Interviewer: What is the starting design, and how does it sit? The target is a polyketide cyclase from Actinomycetota: MASLRHERQVDAPADFVWAVIRDPASIPAWFPGIVSCTVEGTRRTIRTATGLEIPEEILVSDALLRRFAYRITAPLYELHVGTIDVFALDSHSSLCVYGTTALPDTLALIVAGATKGALEEIARLAETSYHQATE

The binder is an antibody Fv, numbered sequentially along each chain: VH: EVHLVESGGGLVQPGRSLRLSCAASGFEILLYNMHWVRQAPGKGLEWVSDIQAISDKPGYADSVKGRFTVSRDNAKNSLYLQMNSLRGEDTAIYYCAKNSPLLFGSDGLAMDVWGQGTTVTVSS VL: DIQMTQSPILLSASVGDRVTITCRASQSIGNYLNWYQQRTNGSPRLLIYAASKLQSGVPSRFSGSGSGTDFTLTINSLQPDDEADYYCQQSDVDFPWTFGAGTRLEIK

A model of the two together, with the target as the first chain:
């Protein structure tokens, strides 16, 4: 079982980062390699650029804590939990943390590599939105 | 080093069957979409089949549907093409190819590594 | 199915020339288009992916452009070992993959 974590300081307030991720349907806009998804209640099915469809369950969407958590429910993972937490550092900056705990280890490491790229895109979108709002 | 080596080609009579193999090294075949592409003598390239990373969901060109079956054995790191009810128009060099993006890769889909091919001749 | 129309079928040029090969898709494919080179008795080799991105190890004299339905492969300053067949290929995951008929490039 692998448990991996990426962190990124973001030059935008926490609410700008949260706005990028809080809608489960937004994931194709910020997760590289995901091209589309469908959402029905707490269930989300993502589609990768390679054509793979992966069912997921939304576990947590807490706007007060700015925490989003989900799991892959496809049988290719014995266990998977993904978490995104957003912390205010000050009025102009935040820390975004993307964690992955999964089994088997090979698939966990592949997802954790992808989540690093996703974290960079989340930061870019939040910073772009903040810059535009403060012009 | 990333390598693909096809084998199993040969001369076969129409209506018979043949199984092609593609041995992969330097990468885990489970993690990539894999393809079969053929080239008839003096002709261009024709996509034949693919198999989706992880799920093993197959796809086929209309010209081979119902006759060909693609599969992989992840323990042997190998891709297979079972060709049944062979016809003269199946005569070609058959290439195995690896898709470039890893499972969550965001780069464009392309066949970035090719084998050297194995020749299938269907003749009376 | 998406049909790919490639032209010209045959192209003859000299070392140092700039050449272009065109490819037209029967419907919009965005940037889901690849270019391959195949030398005589060789396997295909990826040159360009996503319409315009250069594959690692491919010389910078190769470039790709276009989007939607019309695409172009350009070879600047033609070299002797560029003599080959060239194929475009649409890579939209929602469709069976298809190739153009190919362009034979001959060096005078």
């Amino acid at each position: 079982m692998a448990s991996l974590r990426h962190e990124r300081q973001v030059d935008a307030p926490a609410d700008f980062v949260w706005a990028v991720i809080r809608d489960p349907a937004s994931i194709p806009a910020w997760f590289p390699g995901i091209v589309s998804c469908t959402v029905e209640g707490t269930r989300r099915t993502i589609r990768t650029a390679t054509g793979l469809e992966i069912p997921e369950e939304i576990l947590v969407s807490d706007a007060l804590l700015r925490r989003f958590a989900y799991r892959i429910t496809a049988p290719l993972y014995e266990l998977h939990v993904g978490t995104i937490d957003v912390f205010a550092l000050d009025s102009h900056s935040s820390l975004c943390v993307y964690g992955t705990t999964a089994l088997p280890d090979t698939l966990a490491l592949i997802v954790a590599g992808a989540t690093k790229g996703a974290l960079e895109e989340i930061a870019r979108l939040a910073e772009t939105s903040y810059h535009q709002a403060t012009e | 080093e990333v390598h693909l080596v096809e084998s199993g080609g040969g001369l076969v009579q129409p209506g018979r069957s043949l199984r092609l193999s593609c041995a992969a090294s330097g990468f885990e075949i489970l993690l990539y979409n894999m393809h079969w592409v053929r080239q008839a003598p003096g002709k261009g390239l024709e996509w034949v089949s693919d198999i989706q990373a992880i799920s093993d969901k197959p796809g086929y060109a209309d010209s081979v549907k119902g006759r060909f079956t693609v599969s992989r054995d992840n323990a042997k790191n190998s891709l297979y093409l079972q060709m049944n009810s062979l016809r003269g128009e199946d005569t070609a060099i058959y290439y195995c190819a690896k898709n470039s993006p890893l499972l969550f890769g965001s780069d464009g889909l392309a066949m970035d590594v090719w084998g050297q091919g194995t020749t299938v001749t269907v003749s009376s | 199915d998406i049909q790919m129309t490639q032209s010209p079928i045959l192209l003859s040029a000299s070392v140092g020339d700039r050449v272009t090969i065109t490819c037209r898709a029967s419907q919009s494919i965005g940037n889901y288009l690849n270019w391959y080179q195949q030398r005589t008795n060789g396997s295909p080799r990826l040159l360009i992916y996503a319409a315009s991105k250069l594959q690692s190890g491919v010389p910078s004299r190769f470039s790709g452009s276009g989007s939607g339905t019309d695409f172009t492969l350009t070879i600047n300053s033609l070299q002797p070992d560029d003599e080959a067949d060239y194929y475009c290929q649409q890579s939209d995951v929602d469709f069976p993959w298809t190739f153009g008929a190919g362009t034979r490039l001959e060096i005078k």

Designer: All structures and binding effects here are computed, and none is measured. Heavy Leu31, Leu102 and Leu103 lie against the target's helical Ile110, while heavy Phe104 nestles among target Phe31, Thr48, Ile54, Val111 and Ala114. Heavy Asn33 and Gln52 hydrogen-bond to the backbone of target Thr50 and Gly51, respectively. Heavy Ile54 meets target Leu52 and Leu76, and light Asp94 forms a salt bridge with target Arg47. This design is our initial reference.

Interviewer: What does heavy L103M do in CDR-H3?

Designer: It ranks worse. Leucine rests against target Ile110, but with methionine the complex cannot be placed reliably. A branched side chain may suit this spot better than a flexible one.

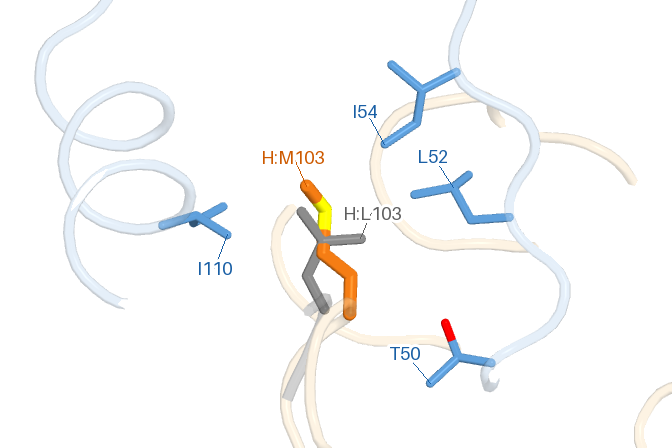
Heavy L103M near target Leu52 and Ile110, with the old side chain gray, the new one orange and target residues blue. These views use one predicted model apiece and draw its polar contacts as dashes; some don't hold up in repeat predictions, and the text doesn't count them.

Interviewer: And next door, heavy L102G?

Designer: That ranks far better and becomes the reference. Leucine's contact with target Ile110 goes, and glycine only grazes Thr50. Heavy Pro101, Ser106 and Leu109 also lose packing, so contacts don't explain the gain. Glycine may let the loop adopt a more comfortable shape.

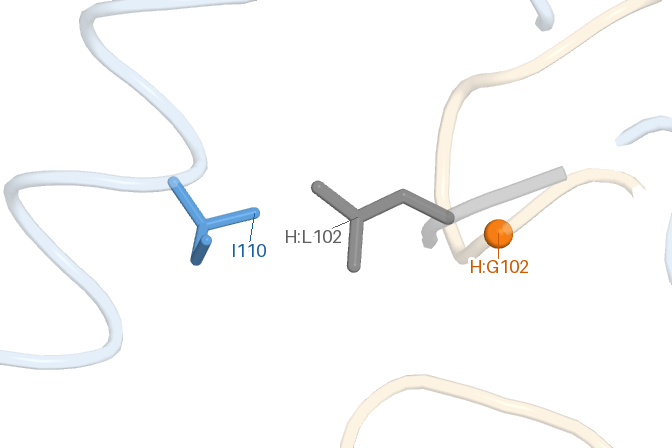
Heavy L102G beside target Ile110.

Interviewer: What about heavy L31Y, in CDR-H1, together with heavy L103G?

Designer: The pair is predicted to be very harmful. In the reference, Leu31 leans on target Ile110, and Leu103 brushes it and the region around Thr50. The variant has no dependable placement, and I can't separate the effects of adding a ring and removing a side chain.

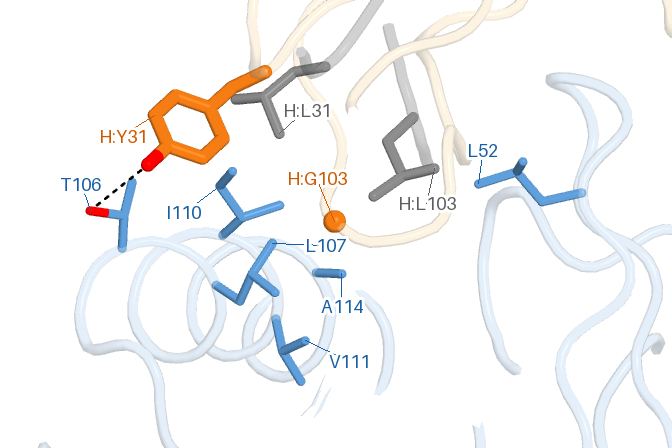
Heavy L31Y and L103G near target Leu107, Ile110 and Val111.

Interviewer: How does heavy F104L fare in CDR-H3?

Designer: It is predicted to destabilize the complex greatly. Phenylalanine fills a largely hydrophobic pocket between the target's helix and strands, and with leucine the binding arrangement becomes uncertain. Leucine is also hydrophobic, so the ring's size and flat shape probably matter.

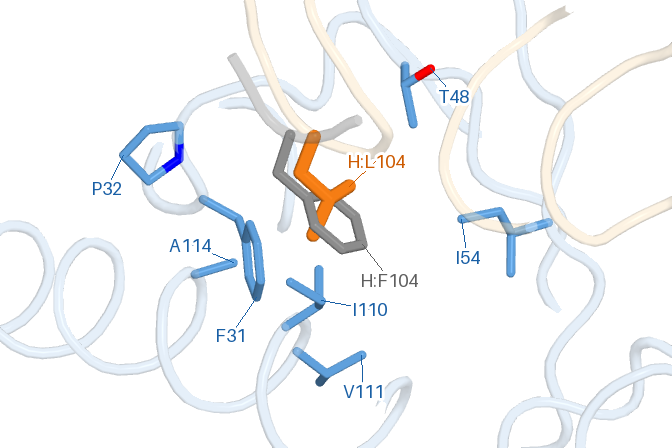
Heavy F104L among target Phe31, Thr48, Ile54, Val111 and Ala114.

Interviewer: And heavy P101Y, in the same loop?

Designer: It ranks far worse. Proline just skims target Thr50, and tyrosine leaves no trustworthy pose. There may be too little room for such a large ring.

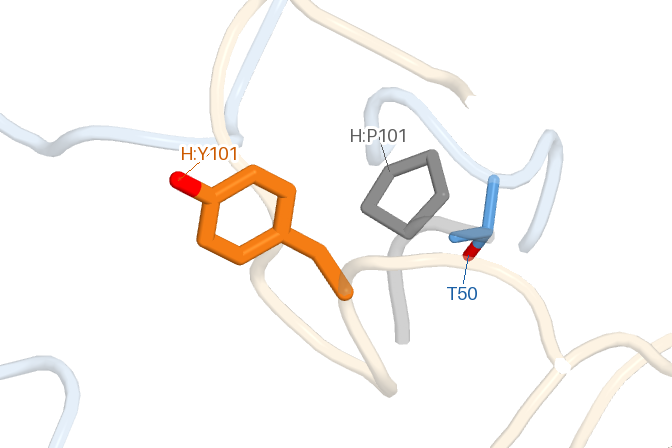
Heavy P101Y near target Thr50.

Interviewer: What happens with heavy N33H in CDR-H1?

Designer: This mutation is predicted to be strongly harmful. Asparagine hydrogen-bonds to the backbone of target Thr50, whereas the histidine design has no clear placement. Histidine can form hydrogen bonds too, but perhaps not with the geometry needed here.

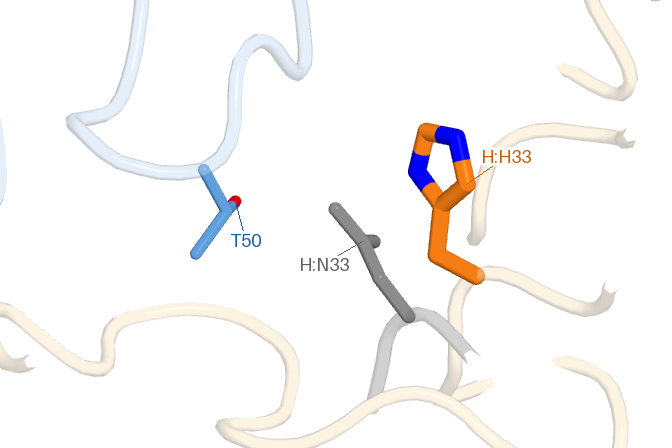
Heavy N33H beside target Thr50.

Interviewer: In CDR-H2, what does heavy A53Q do?

Designer: It is predicted to stabilize the complex, so the reference now carries it along with L102G. Alanine hardly reaches target Leu52. Glutamine lies along that residue and hydrogen-bonds to Thr50, so its length and polar tip plausibly both help. Heavy Pro101 regains packing against target Thr50, while heavy Phe104 loses target Phe31.

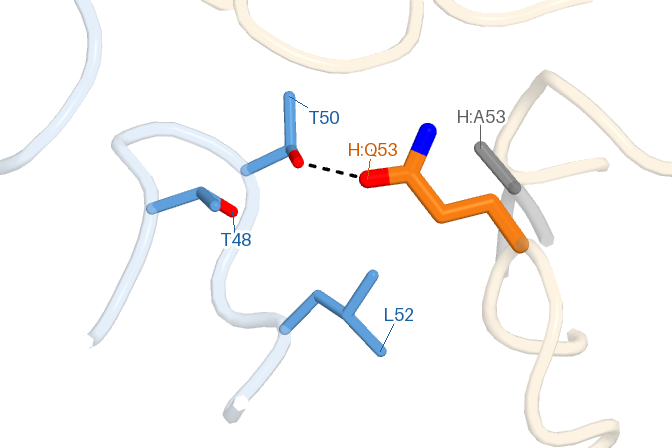
Heavy A53Q near target Thr48, Thr50 and Leu52.

Interviewer: How does heavy L103M behave against this reference?

Designer: It ranks worse here too. Methionine keeps the contact with target Ile110 and adds Leu52. Heavy Phe104 recovers target Phe31, but heavy Pro101 slips from target Thr50. Reaching more of the surface does not necessarily mean fitting it better.

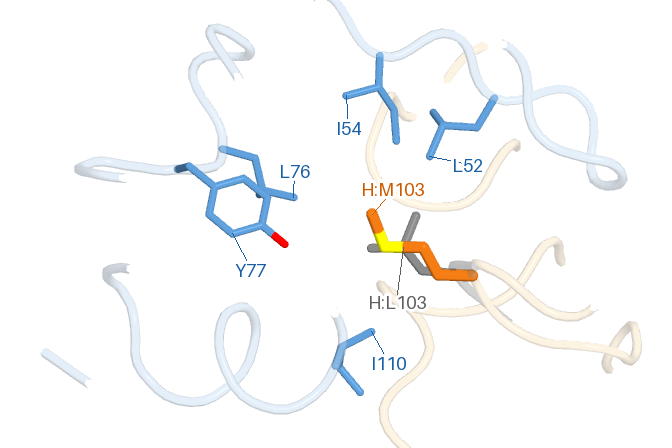
Heavy L103M near target Leu52, Ile54 and Ile110.

Interviewer: What about light V93L with light D94S, both in CDR-L3?

Designer: Together they are predicted to be harmless, ranking about the same, and the reference stays. Leucine settles against target Thr50, which valine only brushes, while serine gives up the salt bridge to Arg47 and finds no steady partner. These effects might cancel, or both might be small.

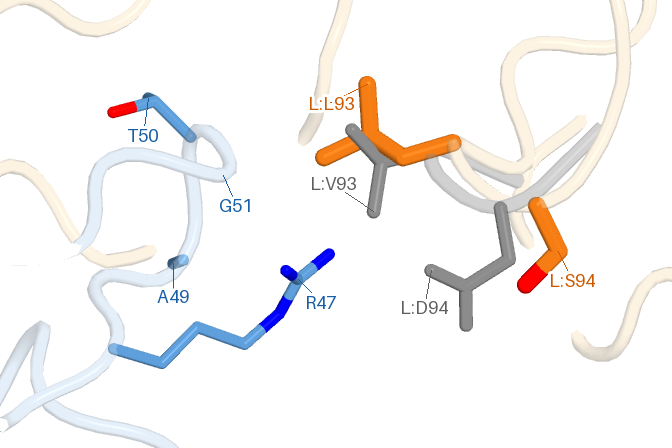
Light V93L and D94S near target Arg47 and Thr50.

Interviewer: And heavy L103Y?

Designer: That design ranks far worse. Leucine's packing against target Ile110 gives way to an unresolved binding arrangement. Tyrosine's rigid ring and hydroxyl may be hard to accommodate in this hydrophobic space.

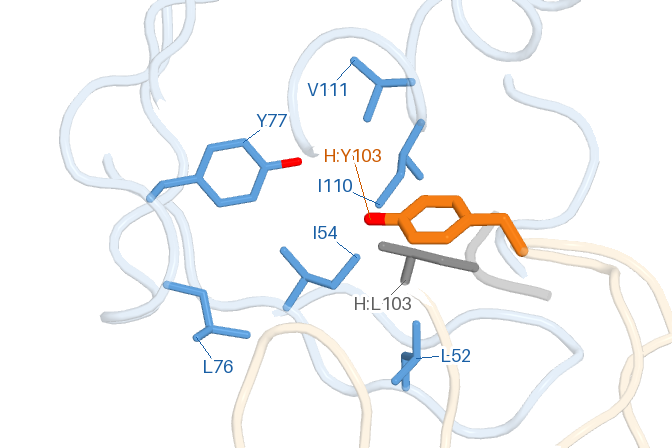
Heavy L103Y near target Leu52, Leu76, Tyr77 and Ile110.

Interviewer: What comes of heavy F104M?

Designer: It is predicted to be harmful. Methionine keeps target Ala114 and picks up Phe31 and Ile110, but loses Thr48, Ile54 and Val111. Like leucine, it seems unable to fill the pocket as the aromatic ring does.

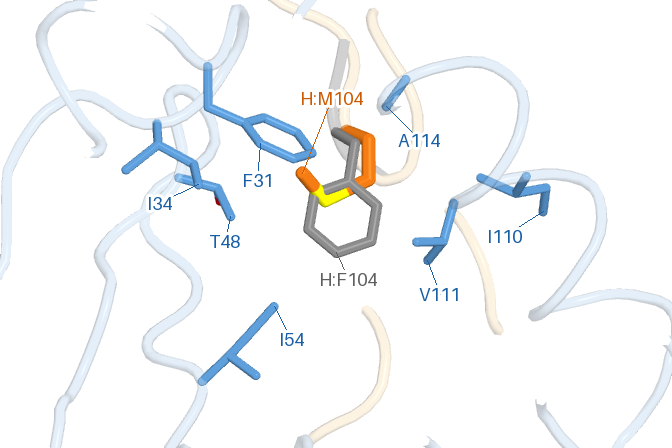
Heavy F104M among target Phe31, Thr48, Ile54, Ile110, Val111 and Ala114.

Interviewer: How about heavy L31N?

Designer: The prediction is that it severely destabilizes the complex. Leucine covers target Ile110, and with asparagine no convincing pose emerges. The two are similar in size, which suggests that a polar amide is a poor partner for this hydrophobic stretch of helix.

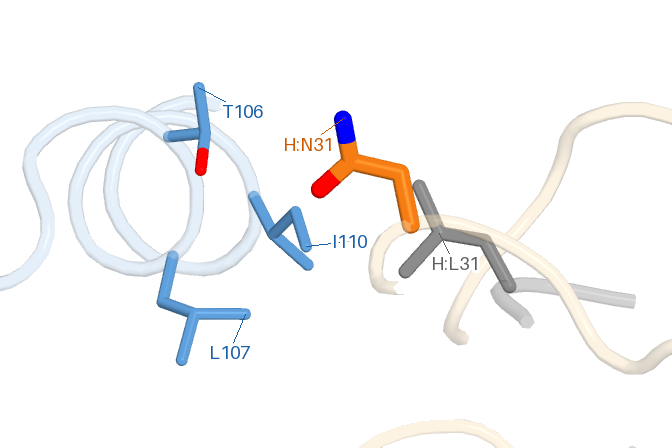
Heavy L31N near target Thr106, Leu107 and Ile110.

Interviewer: What does heavy G102A do?

Designer: It ranks worse. Both residues make only glancing contact with target Thr50, so contacts don't account for the difference. Since glycine outranks both alanine and leucine, I infer that the loop needs its backbone freedom or lack of bulk.

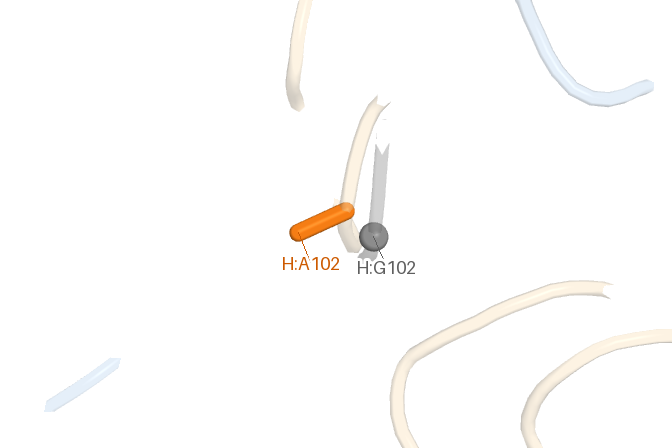
Heavy G102A, with no target residue close enough to be drawn.

Interviewer: And heavy N33Q combined with heavy S55D in CDR-H2?

Designer: The combination is predicted to be harmful. Gln33 touches target Thr50 but lacks asparagine's backbone hydrogen bond, and Asp55 presses against target Leu52, which serine scarcely meets. Heavy Gln52 switches its hydrogen bonding from target Gly51 to Thr50, and heavy Pro101 loses its packing there. The rearranged bonds or a charge beside a hydrophobic residue could be responsible.

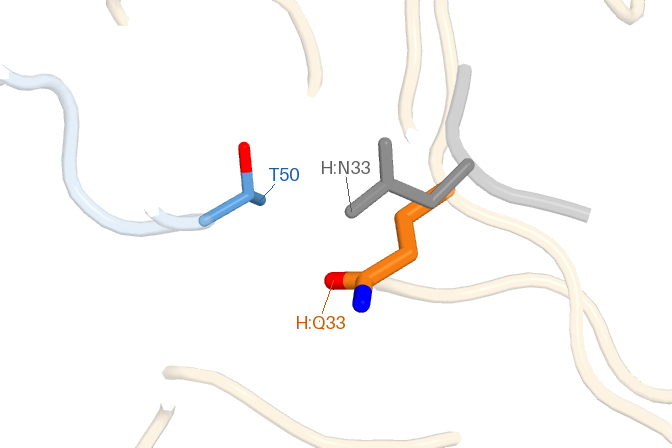
Heavy N33Q beside target Thr50.

Interviewer: How does heavy L103F turn out?

Designer: It ranks far worse. Phenylalanine keeps target Ile110, adds Leu52 and Ile54, and forms a backbone hydrogen bond to Thr50. However, heavy Phe104 trades target Val111 for Phe31 and Gly33, and heavy Pro101 loses its hold on target Thr50. The extra ring may push its neighbor out of its preferred seat.

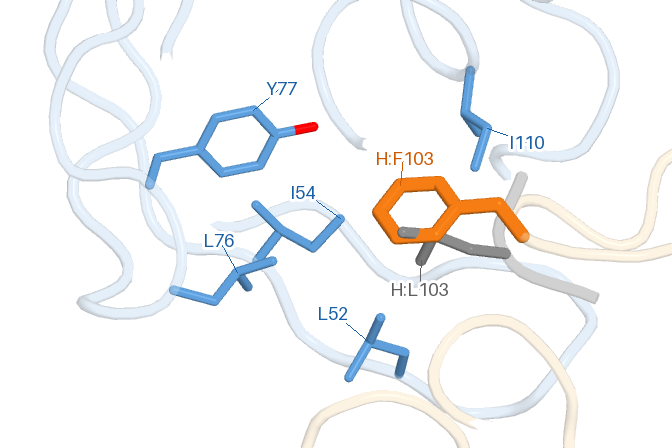
Heavy L103F near target Leu52, Ile54 and Ile110.

Interviewer: What about heavy P101A with heavy L109N, both in CDR-H3?

Designer: They are predicted to be helpful and join the reference. Both original residues rest on target Thr50. Ala101 now only grazes it, while Asn109 keeps that contact and adds a hydrogen bond to the backbone of target Ala49. Heavy Ser106 also regains target Pro32. The new bond is a plausible cause, but neither mutation appears alone.

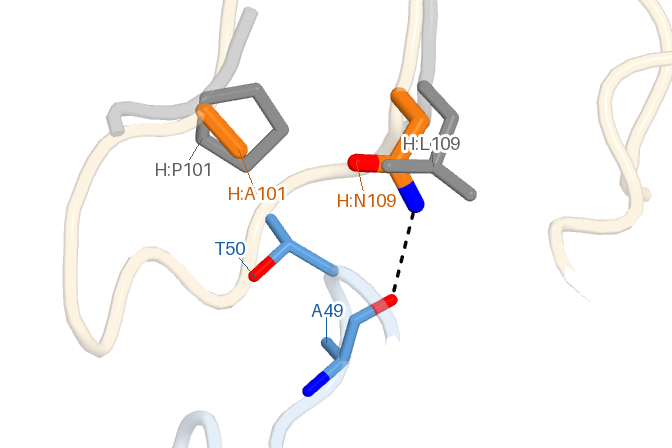
Heavy L109N and P101A near target Ala49 and Thr50.

Interviewer: And heavy N99Q, in CDR-H3, with light D94G?

Designer: That pair ranks far worse. In the reference, heavy Asn99 lightly touches target Thr50 and light Asp94 pairs with target Arg47. The variant cannot be positioned with confidence. The earlier design with light Ser94 tolerates losing the salt bridge, so that loss alone may not explain this, and either mutation could be to blame.

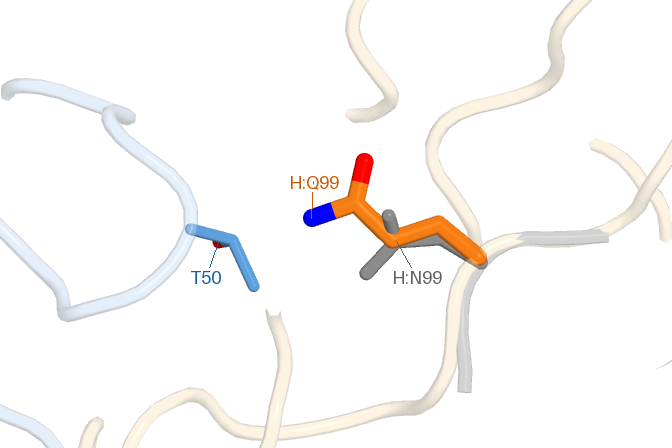
Heavy N99Q near target Thr50, with the variant laid onto the earlier design's pose.

Interviewer: Which design is best overall?

Designer: The one carrying heavy A53Q, P101A, L102G and L109N. It ranks far better than the start, with a confidently predicted interface: VH: EVHLVESGGGLVQPGRSLRLSCAASGFEILLYNMHWVRQAPGKGLEWVSDIQQISDKPGYADSVKGRFTVSRDNAKNSLYLQMNSLRGEDTAIYYCAKNSAGLFGSDGNAMDVWGQGTTVTVSS VL: DIQMTQSPILLSASVGDRVTITCRASQSIGNYLNWYQQRTNGSPRLLIYAASKLQSGVPSRFSGSGSGTDFTLTINSLQPDDEADYYCQQSDVDFPWTFGAGTRLEIK

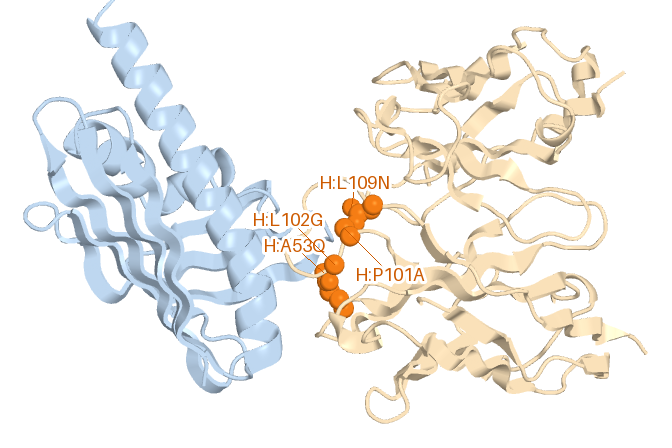
The final complex, with the target pale blue, the binder pale orange and side chains that differ from the start as orange spheres.

Interviewer: So what does this target want from a binder?

Designer: The predictions favor well-fitted hydrophobic side chains along its helix: leucines at heavy 31 and 103 against target Ile110, and phenylalanine at heavy 104 in the pocket by target Val111 and Ala114. Around target Ala49, Thr50 and Gly51, they favor amides that can hydrogen-bond, namely heavy Asn33, Gln52, Gln53 and Asn109, although Asn109 is supported only in combination with Ala101. Heavy Ile54 covers target Leu52 and Leu76 throughout, untested, and the value of light Asp94's salt bridge remains uncertain.

They also favor glycine at heavy 102 and a compact residue at heavy 101. They argue against aromatic rings at heavy 101 or 103, methionine at heavy 103, leucine or methionine at heavy 104, asparagine at heavy 31 and histidine at heavy 33. On this surface, shape and hydrogen-bond placement appear to matter more than accumulating contacts.